# Reading a Designed Interface, Swap by Swap: A Minibinder for a DUF2115 Family Protein

The target is a DUF2115 family protein from Methanobrevibacter, and the binder is a 63-residue minibinder. Nothing here was measured in a lab: structures and binding effects alike are computed predictions.

Target sequence: MIIINIFNELTKISKEPEIKINNLRDILKKYAKTVSVFDEMNATCIIREDCKYMQKNIQKEYLEVYIKYFFKRIKEILNDNINYKGNIDIIKFQNSLNLLRDQFIQYKDSSNNSKYSLILTLISFYATFIKNEPIHPVGTPFPGNLKLEKKGEEYYCPVKEKQSKNPNAVCNLCISKQKEI

Starting binder sequence: DEEEEILKELEYLEALAKESGNEELRKYLEDFFKLNPDDLFDYFSPEELRQLLDFFRKIIKRE

Folding the sequences together gives this model.
């Protein structure tokens, strides 16, 4: 499975004294090339299933925002030729890798789940460690008429604290902070 | 051109899905109609979109 290959490669670089941003970007780009349009389409089915109990009007807006951003993010990885300066926080990187590997174990029932885990790994690591952006885009709506927002150089997510306790969520690796209501 | 042909084929498949009541196909096409047509070709190559069109035709043929 390709997801095993990327986890192995990410584990290798996690043992080095430093991780260059360009090196991580090149690994993410290499594996993004293996993602087919069918893998992306099937991943949207999983996203829809994950939010099926959300209020219908919020669910519709959430899905429109997130699915479009999901497609956009994969294309951004494929086209990224930027020369980045600097290194990645190895401890945060190792924690994020362990989180995503544990999520894969929970979703391993089908080949679509392994491709979803691959795509989630790609967009989560890219947003967090390459772009320094939240995993959900600014403006993502949440229940209670709340939205993910940017204030200055920081990002605030309405569900950060609640979702950080959910083992199926990526909020622990996301750079956003809890939005005060 | 190639993008115009792909858009016409998507519109045709949407019409067929509506006529047949094929909810599986309508579900897949919903994701593409959330994208502005100009954005669609920014995010997907013509080859990728043709692969999807072939898949959608197979879903219709299965019915």
């Amino acid at each position: 499975m390709i997801i095993i290959n990327i986890f192995n490669e990410l584990t290798k670089i996690s043992k080095e004294p430093e991780i260059k941003i360009n090196n991580l970007r090149d690994i993410l780009k290499k594996y993004a090339k293996t993602v087919s349009v069918f893998d992306e389409m099937n991943a949207t089915c999983i996203i829809r299933e994950d939010c099926k109990y959300m209020q219908k009007n919020i669910q519709k807006e959430y899905l429109e925002v997130y699915i479009k951003y999901f497609f956009k993010r994969i294309k951004e990885i494929l086209n990224d030729n930027i020369n980045y300066k600097g290194n990645i926080d190895i401890i945060k990187f190792q924690n994020s890798l362990n989180l995503l590997r544990d999520q894969f174990i929970q979703y391993k029932d089908s080949s679509n789940n392994s491709k979803y885990s691959l795509i989630l790994t790609l967009i989560s690591f890219y947003a967090t460690f390459i772009k320094n952006e939240p995993i959900h885009p600014v403006g993502t709506p949440f229940p209670g008429n709340l939205k993910l927002e940017k204030k200055g150089e920081e990002y605030y997510c309405p569900v950060k604290e609640k979702q950080s306790k959910n083992p199926n969520a990526v909020c622990n690796l996301c750079i956003s902070k809890q939005k005060e209501i | 051109d190639e993008e115009e042909e792909i858009l016409k084929e998507l519109e045709y498949l949407e019409a067929l899905a509506k006529e047949s009541g094929n909810e599986e196909l309508r579900k897949y096409l919903e994701d593409f109609f959330k994208l502005n047509p100009d954005d669609l070709f920014d995010y997907f190559s013509p080859e990728e979109l043709r692969q999807l069109l072939d898949f959608f035709r197979k879903i219709i043929k299965r019915e």

## 1. D31T, S45T and K61A

This variant changes the binder at helix 2 (Asp31), the loop before helix 4 (Ser45) and the far end of helix 4 (Lys61). Its affinity for the target is estimated to be close to that of the starting design, which remains the incumbent. Neither version has a binding pose that can be trusted, so contacts can't explain the tie. What the swaps do is remove one negative and one positive charge and add a methyl group at position 45.

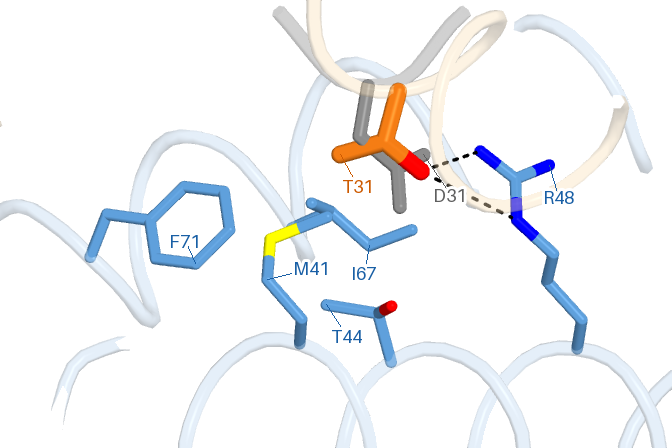
Close-up of D31T, with the old side chain in gray, the new one in orange and the target's Met41, Thr44, Arg48, Ile67 and Phe71 in blue. Each close-up shows one of several predicted models, with close polar atoms joined by dashes; the text counts only contacts that most of the models share.

## 2. D39L, D42A and F44Y

Two swaps fall in the binder's helix 3 (D39L and D42A) and one in the loop after it (F44Y). Here's my read: probably a loss in affinity, so the incumbent stays. There is still no reliable pose on either side of the comparison. One possible reason is charge: the target site is rich in lysines, and this variant gives up two acids that could attract them.

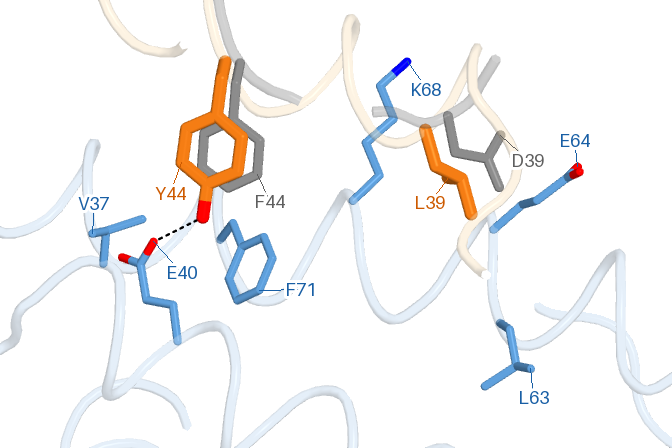
Close-up of D39L and F44Y near the target's Val37, Glu40, Leu63, Glu64, Lys68 and Phe71, with the old binder laid onto the new pose.

## 3. E30Y, Y43W and L52M

These swaps touch the binder's helix 2 (Glu30), helix 3 (Tyr43) and helix 4 (Leu52). For binding to the target, the trio is predicted to be harmful, and the incumbent is kept. An acid becomes an aromatic, one aromatic becomes a bulkier one, and leucine becomes the more flexible methionine. Without a dependable pose before or after, the contacts don't say which of these matters.

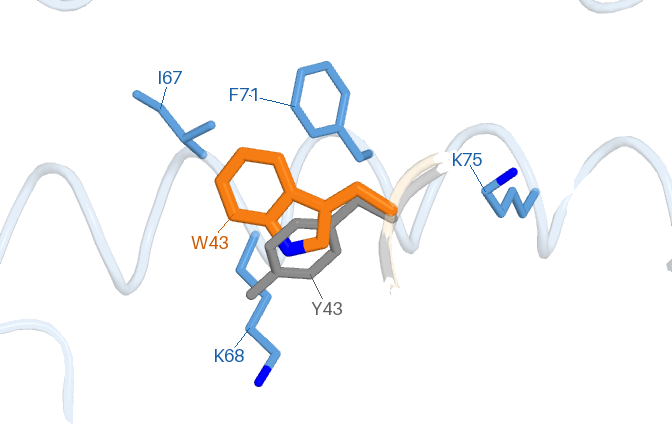
Close-up of Y43W near the target's Ile67, Lys68, Phe71 and Lys75, with the old binder laid onto the new pose.

## 4. K34P, Y43M and F56V

Here the binder changes near the end of helix 2 (Lys34), in helix 3 (Tyr43) and in helix 4 (Phe56). The variant is predicted to keep the strength of the incumbent's interaction, and the incumbent holds its place. Two aromatic side chains are replaced by smaller or more flexible ones and a positive charge disappears, yet the prediction hardly moves. The pose is too uncertain to say why.

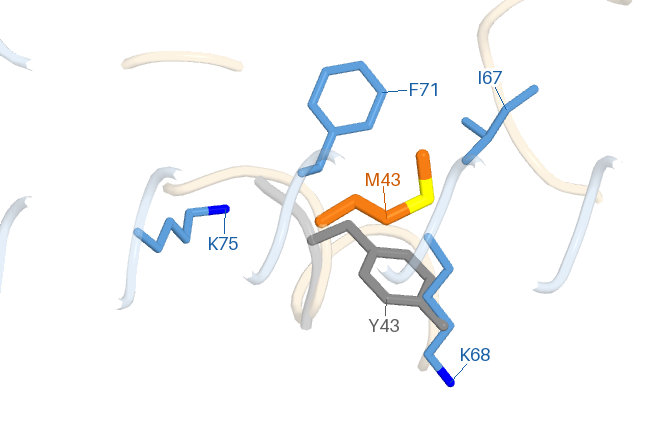
Close-up of Y43M near the target's Ile67, Lys68, Phe71 and Lys75, with the old binder laid onto the new pose.

## 5. D31N, E48N and Q51N

All three swaps bring in asparagine, one in the binder's helix 2 (position 31) and two in helix 4 (positions 48 and 51). The variant's affinity is estimated to be lower than that of the incumbent, which stays. No trustworthy contacts exist to compare. Asparagine is shorter than glutamate or glutamine, so reduced reach from helix 4 may contribute, alongside the loss of two negative charges.

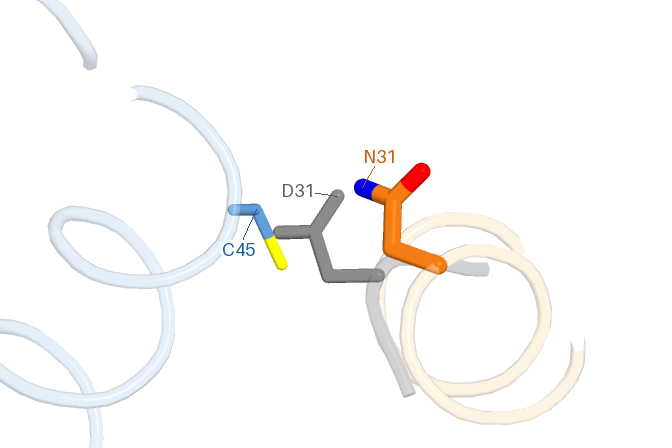
Close-up of D31N near the target's Cys45, with the old binder laid onto the new pose.

## 6. Y28F and L52W

Y28F removes a hydroxyl from the binder's helix 2, while L52W puts a much larger aromatic into helix 4. My read: probably a loss in affinity, and the incumbent is unchanged. Tryptophan may simply be too big for position 52, but the pose is unreliable and the two swaps came together, so that is only a possibility.

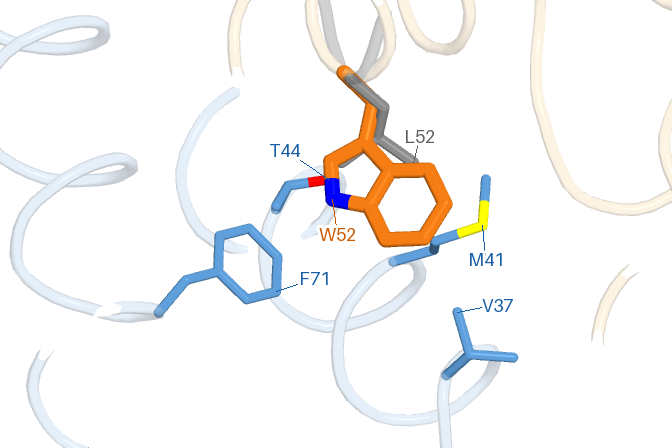
Close-up of L52W near the target's Val37, Met41, Thr44 and Phe71, with the old binder laid onto the new pose.

## 7. D31T, K34M and Y43F

This variant alters the binder's helix 2 twice (Asp31 and Lys34) and helix 3 once (Tyr43). For binding to the target, the combination is predicted to be beneficial, and it becomes the incumbent. It also has a confident pose, which its parent lacked. Binder Thr31 hydrogen-bonds to target Arg48 and sits against Met41, Thr44 and Phe71. Met34 lies along Arg48, Leu63 and Glu64, and Phe43 covers Lys68, Phe71 and Lys72. Replacing Lys34 probably helps by removing a positive charge close to Arg48, though the credit can't be divided.

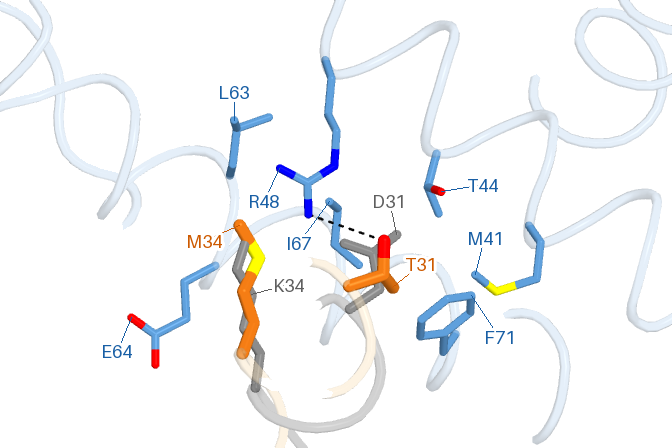
Close-up of D31T and K34M near the target's Met41, Thr44, Arg48, Leu63, Glu64, Ile67 and Phe71.

## 8. E30D and F44Y

E30D shortens an acid in the binder's helix 2, and F44Y adds a hydroxyl in the loop after helix 3. The variant's interaction is predicted to lose strength against the incumbent, which is retained. Before the change, Glu30 forms a salt bridge with target Arg48, and Phe44 nestles against Val37 and Phe71. Afterwards the confident pose is gone. A polar hydroxyl may fit poorly beside those nonpolar target residues.

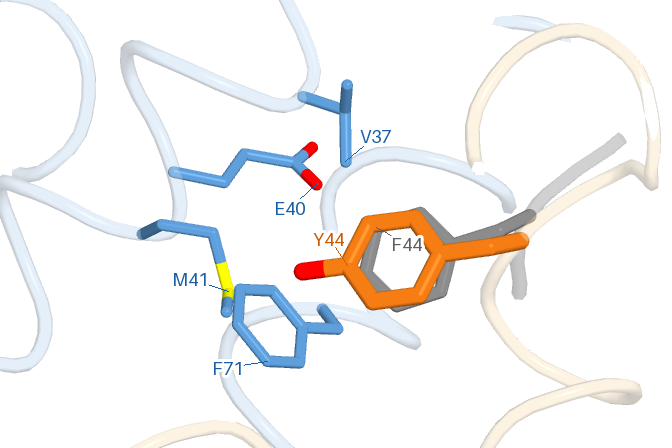
Close-up of F44Y near the target's Val37, Glu40, Met41 and Phe71.

## 9. M34V, D39A and F44Y

The binder changes in helix 2 (Met34), helix 3 (Asp39) and the following loop (Phe44). Affinity is estimated to be lower than the incumbent's, so the incumbent survives. It stands to lose Met34's contacts with target Arg48, Leu63 and Glu64, Asp39's salt bridge with Lys68, and Phe44's packing on Val37 and Phe71. The variant has no confident pose. Alanine can't replace the charge that pairs with Lys68, a likely part of the cost.

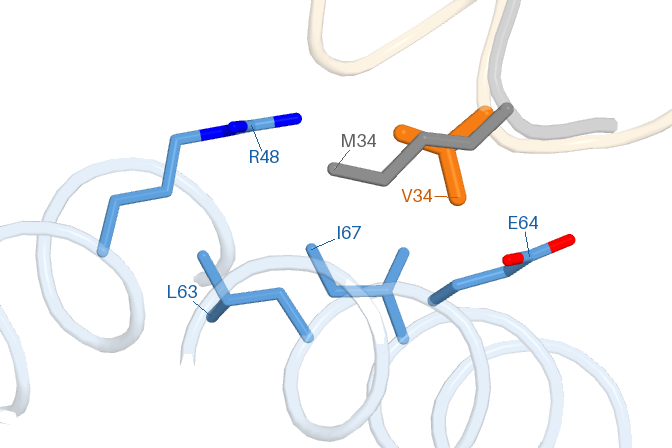
Close-up of M34V near the target's Arg48, Leu63, Glu64 and Ile67, with the variant laid onto the earlier design's pose.

## 10. F43S and E48K

F43S sits in the binder's helix 3, and E48K reverses a charge in helix 4. My read: probably a loss in affinity, with the incumbent carried on. Phe43 had rested on target Lys68, Phe71 and Lys72; Glu48 had touched Val37 while lying uncomfortably near Glu40, another acid. The E48K swap removes that clash of like charges, yet the confident pose vanishes. Small, polar serine probably covers too little of the surface Phe43 occupied.

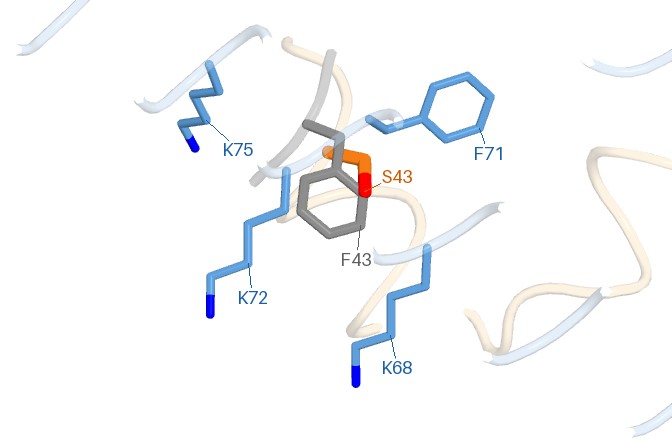
Close-up of F43S near the target's Lys68, Phe71, Lys72 and Lys75.

## 11. K27M and Y28W

Two neighbors in the binder's helix 2 change together. For binding to the target, the pair is predicted to be beneficial, and this variant becomes the incumbent. Lys27 had only grazed Cys45 and Arg48, whereas Met27 packs against Cys45. Tyr28 gives up a hydrogen bond to Asn42 and its contact with Cys45; Trp28 instead lies against Phe38 and Met41. The likely benefit is more nonpolar contact, enough to outweigh the lost hydrogen bond.

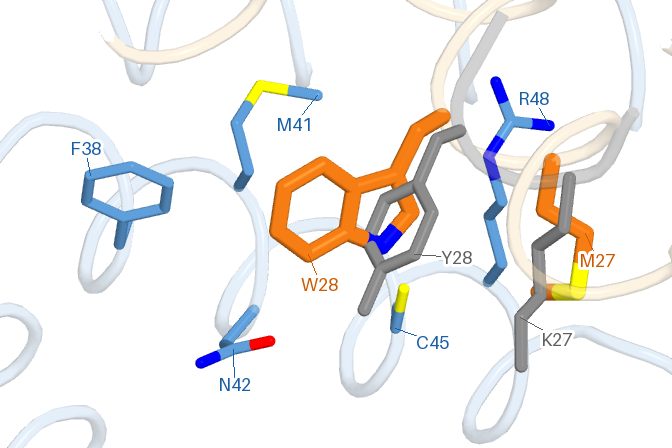
Close-up of K27M and Y28W near the target's Phe38, Met41, Asn42, Cys45 and Arg48.

## 12. K8A, E30M and D39E

These swaps sit in the binder's helix 1 (Lys8), helix 2 (Glu30) and helix 3 (Asp39). The interaction is predicted to gain strength over the incumbent, and the variant takes its place. Position 8 has no steady target contact. Glu30, by now only lightly touching Arg48, gives way to Met30, which packs there. Glu39 keeps the salt bridge with Lys68 and adds packing, plausibly because it is longer than aspartate. Nearby, Met34 gains contact with Lys68 but loses Leu63.

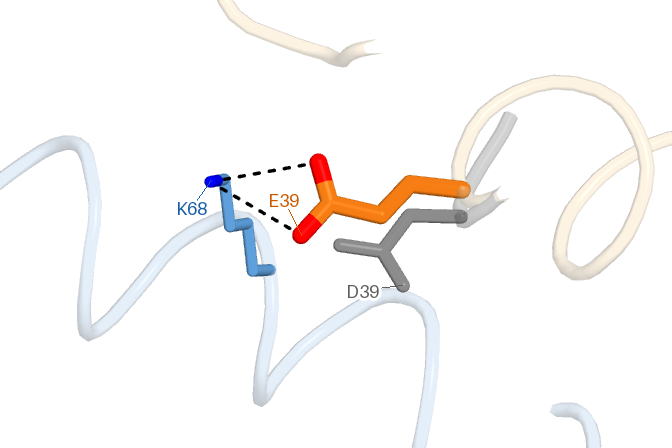
Close-up of D39E near the target's Lys68.

## 13. E14V, E24K and F32L

The binder changes once in helix 1 (Glu14) and twice in helix 2 (Glu24 and Phe32). Affinity is estimated to be far higher than the incumbent's, and this variant replaces it. Glu24 had made only slight contact with Asn42, Cys45 and Asn112; Lys24 hydrogen-bonds to Asn42. Leu32 still packs on Met41, as Phe32 did, and unchanged Trp28 gains a hydrogen bond to Met41's backbone. The added polar contacts may explain part of the gain, but Val14 touches nothing steadily and its share is unknown.

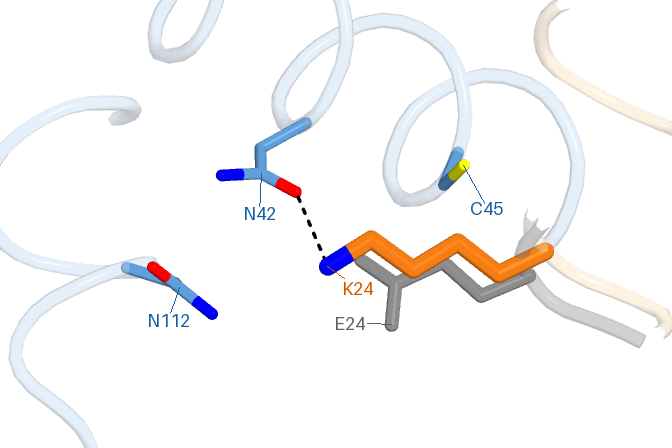
Close-up of E24K near the target's Asn42, Cys45 and Asn112.

## 14. E23K, F55W and I59S

One swap is in the binder's helix 2 (Glu23), and two are in helix 4 (Phe55 and Ile59). My read: probably no real difference, so the incumbent remains. Positions 23 and 59 lack steady target contact before and after. Trp55 packs on Phe38 just as Phe55 did, consistent with one aromatic standing in for another. Met30 also settles more firmly on Arg48, without a clear predicted benefit.

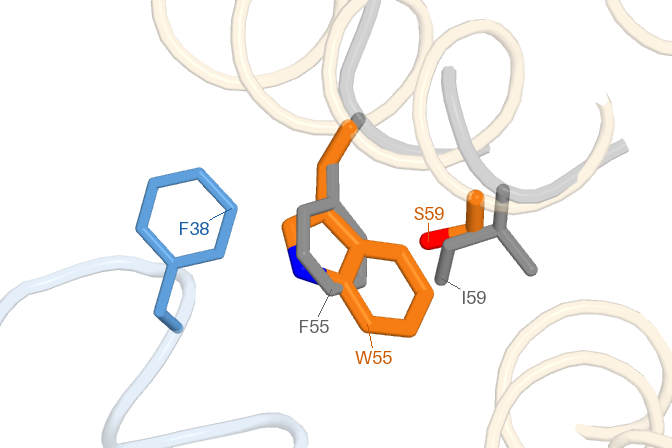
Close-up of F55W and I59S near the target's Phe38.

## 15. M30D, L35A and L52V

This variant changes the binder's helix 2 (Met30), the loop after it (Leu35) and helix 4 (Leu52). For binding to the target, the set is predicted to be severely harmful, and the incumbent stands. Asp30 touches Arg48 only lightly, as Met30 did. Ala35 loses Phe71 and barely reaches Lys68, while Val52 keeps Val37 but loses Phe38 and Met41. Trp28's hydrogen bond to Met41's backbone also disappears, as does the packing of Met34 and Glu39 on Lys68. Thr31 gains Thr44, small compensation. Smaller nonpolar side chains probably leave gaps here.

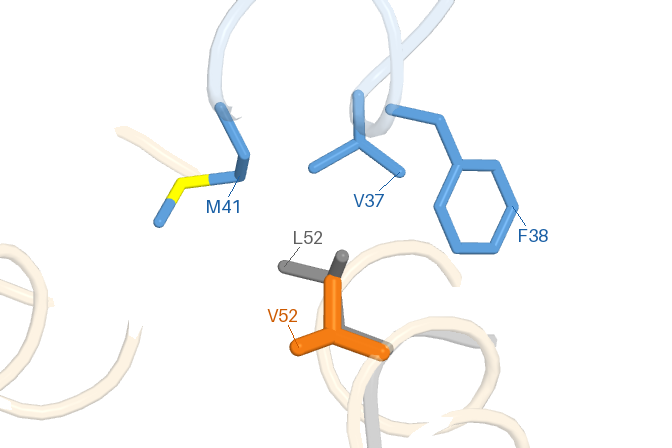
Close-up of L52V near the target's Val37, Phe38 and Met41.

## 16. F44R, E48L and F55M

The binder changes in the loop after helix 3 (Phe44) and twice in helix 4 (Glu48 and Phe55). The interaction is predicted to lose a great deal of strength against the incumbent, which is kept. Phe44 had packed on Val37 and Phe71, Glu48 on Val37 near acidic Glu40, and Phe55 on Phe38. None of these contacts can be confirmed in the variant, whose pose is uncertain. Putting a charged arginine where Phe44 met nonpolar residues is a likely problem.

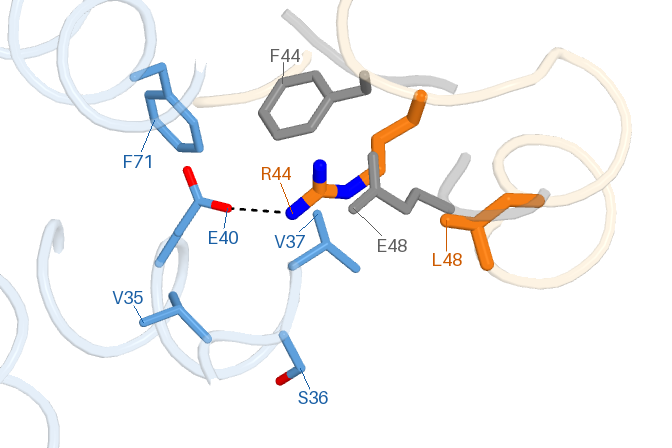
Close-up of F44R and E48L near the target's Val35, Ser36, Val37, Glu40 and Phe71.

## The overall best

The best design is the E14V, E24K and F32L variant, together with the swaps it inherited. It is predicted to bind far better than the starting design, through a confidently modeled interface.

Final binder sequence: DEEEEILAELEYLVALAKESGNEKLRMWLMTLFMLNPDELFDFFSPEELRQLLDFFRKIIKRE

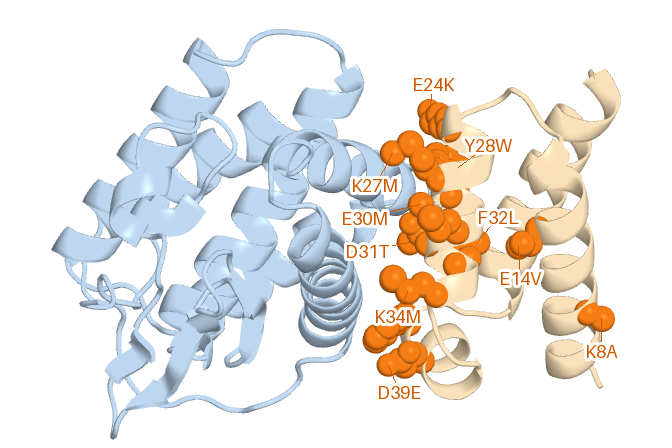
The whole final complex, with the target in pale blue, the binder in pale orange and the side chains that differ from the start as orange spheres.

## What this target wants from a binder

The predictions favor a mostly nonpolar face with a few well-placed polar contacts. In the binder's helix 2, Met27, Trp28 and Leu32 cover the target around Phe38, Met41 and Cys45, while Lys24 and Thr31 hydrogen-bond to Asn42 and Arg48. Met34 and Leu35 extend the contact toward Lys68.

Position 39 favors an acid to pair with Lys68, with glutamate in the best design; variants with leucine or alanine there fare worse. Phe43 suits the strip formed by Lys68, Phe71 and Lys72. Phe44 is best left alone: tyrosine and arginine appear there only in weaker variants. In helix 4, position 52 favors leucine over the methionine, tryptophan and valine tried, and position 55 seems to accept either phenylalanine or tryptophan.

Avoid trimming the nonpolar side chains that fill this surface, or placing charge against Val37 and Phe71. Glu48 remains a puzzle: it lies near the target's Glu40, yet every variant replacing it does worse. Most of these swaps were tested in company, so they are leads to test singly, not settled rules.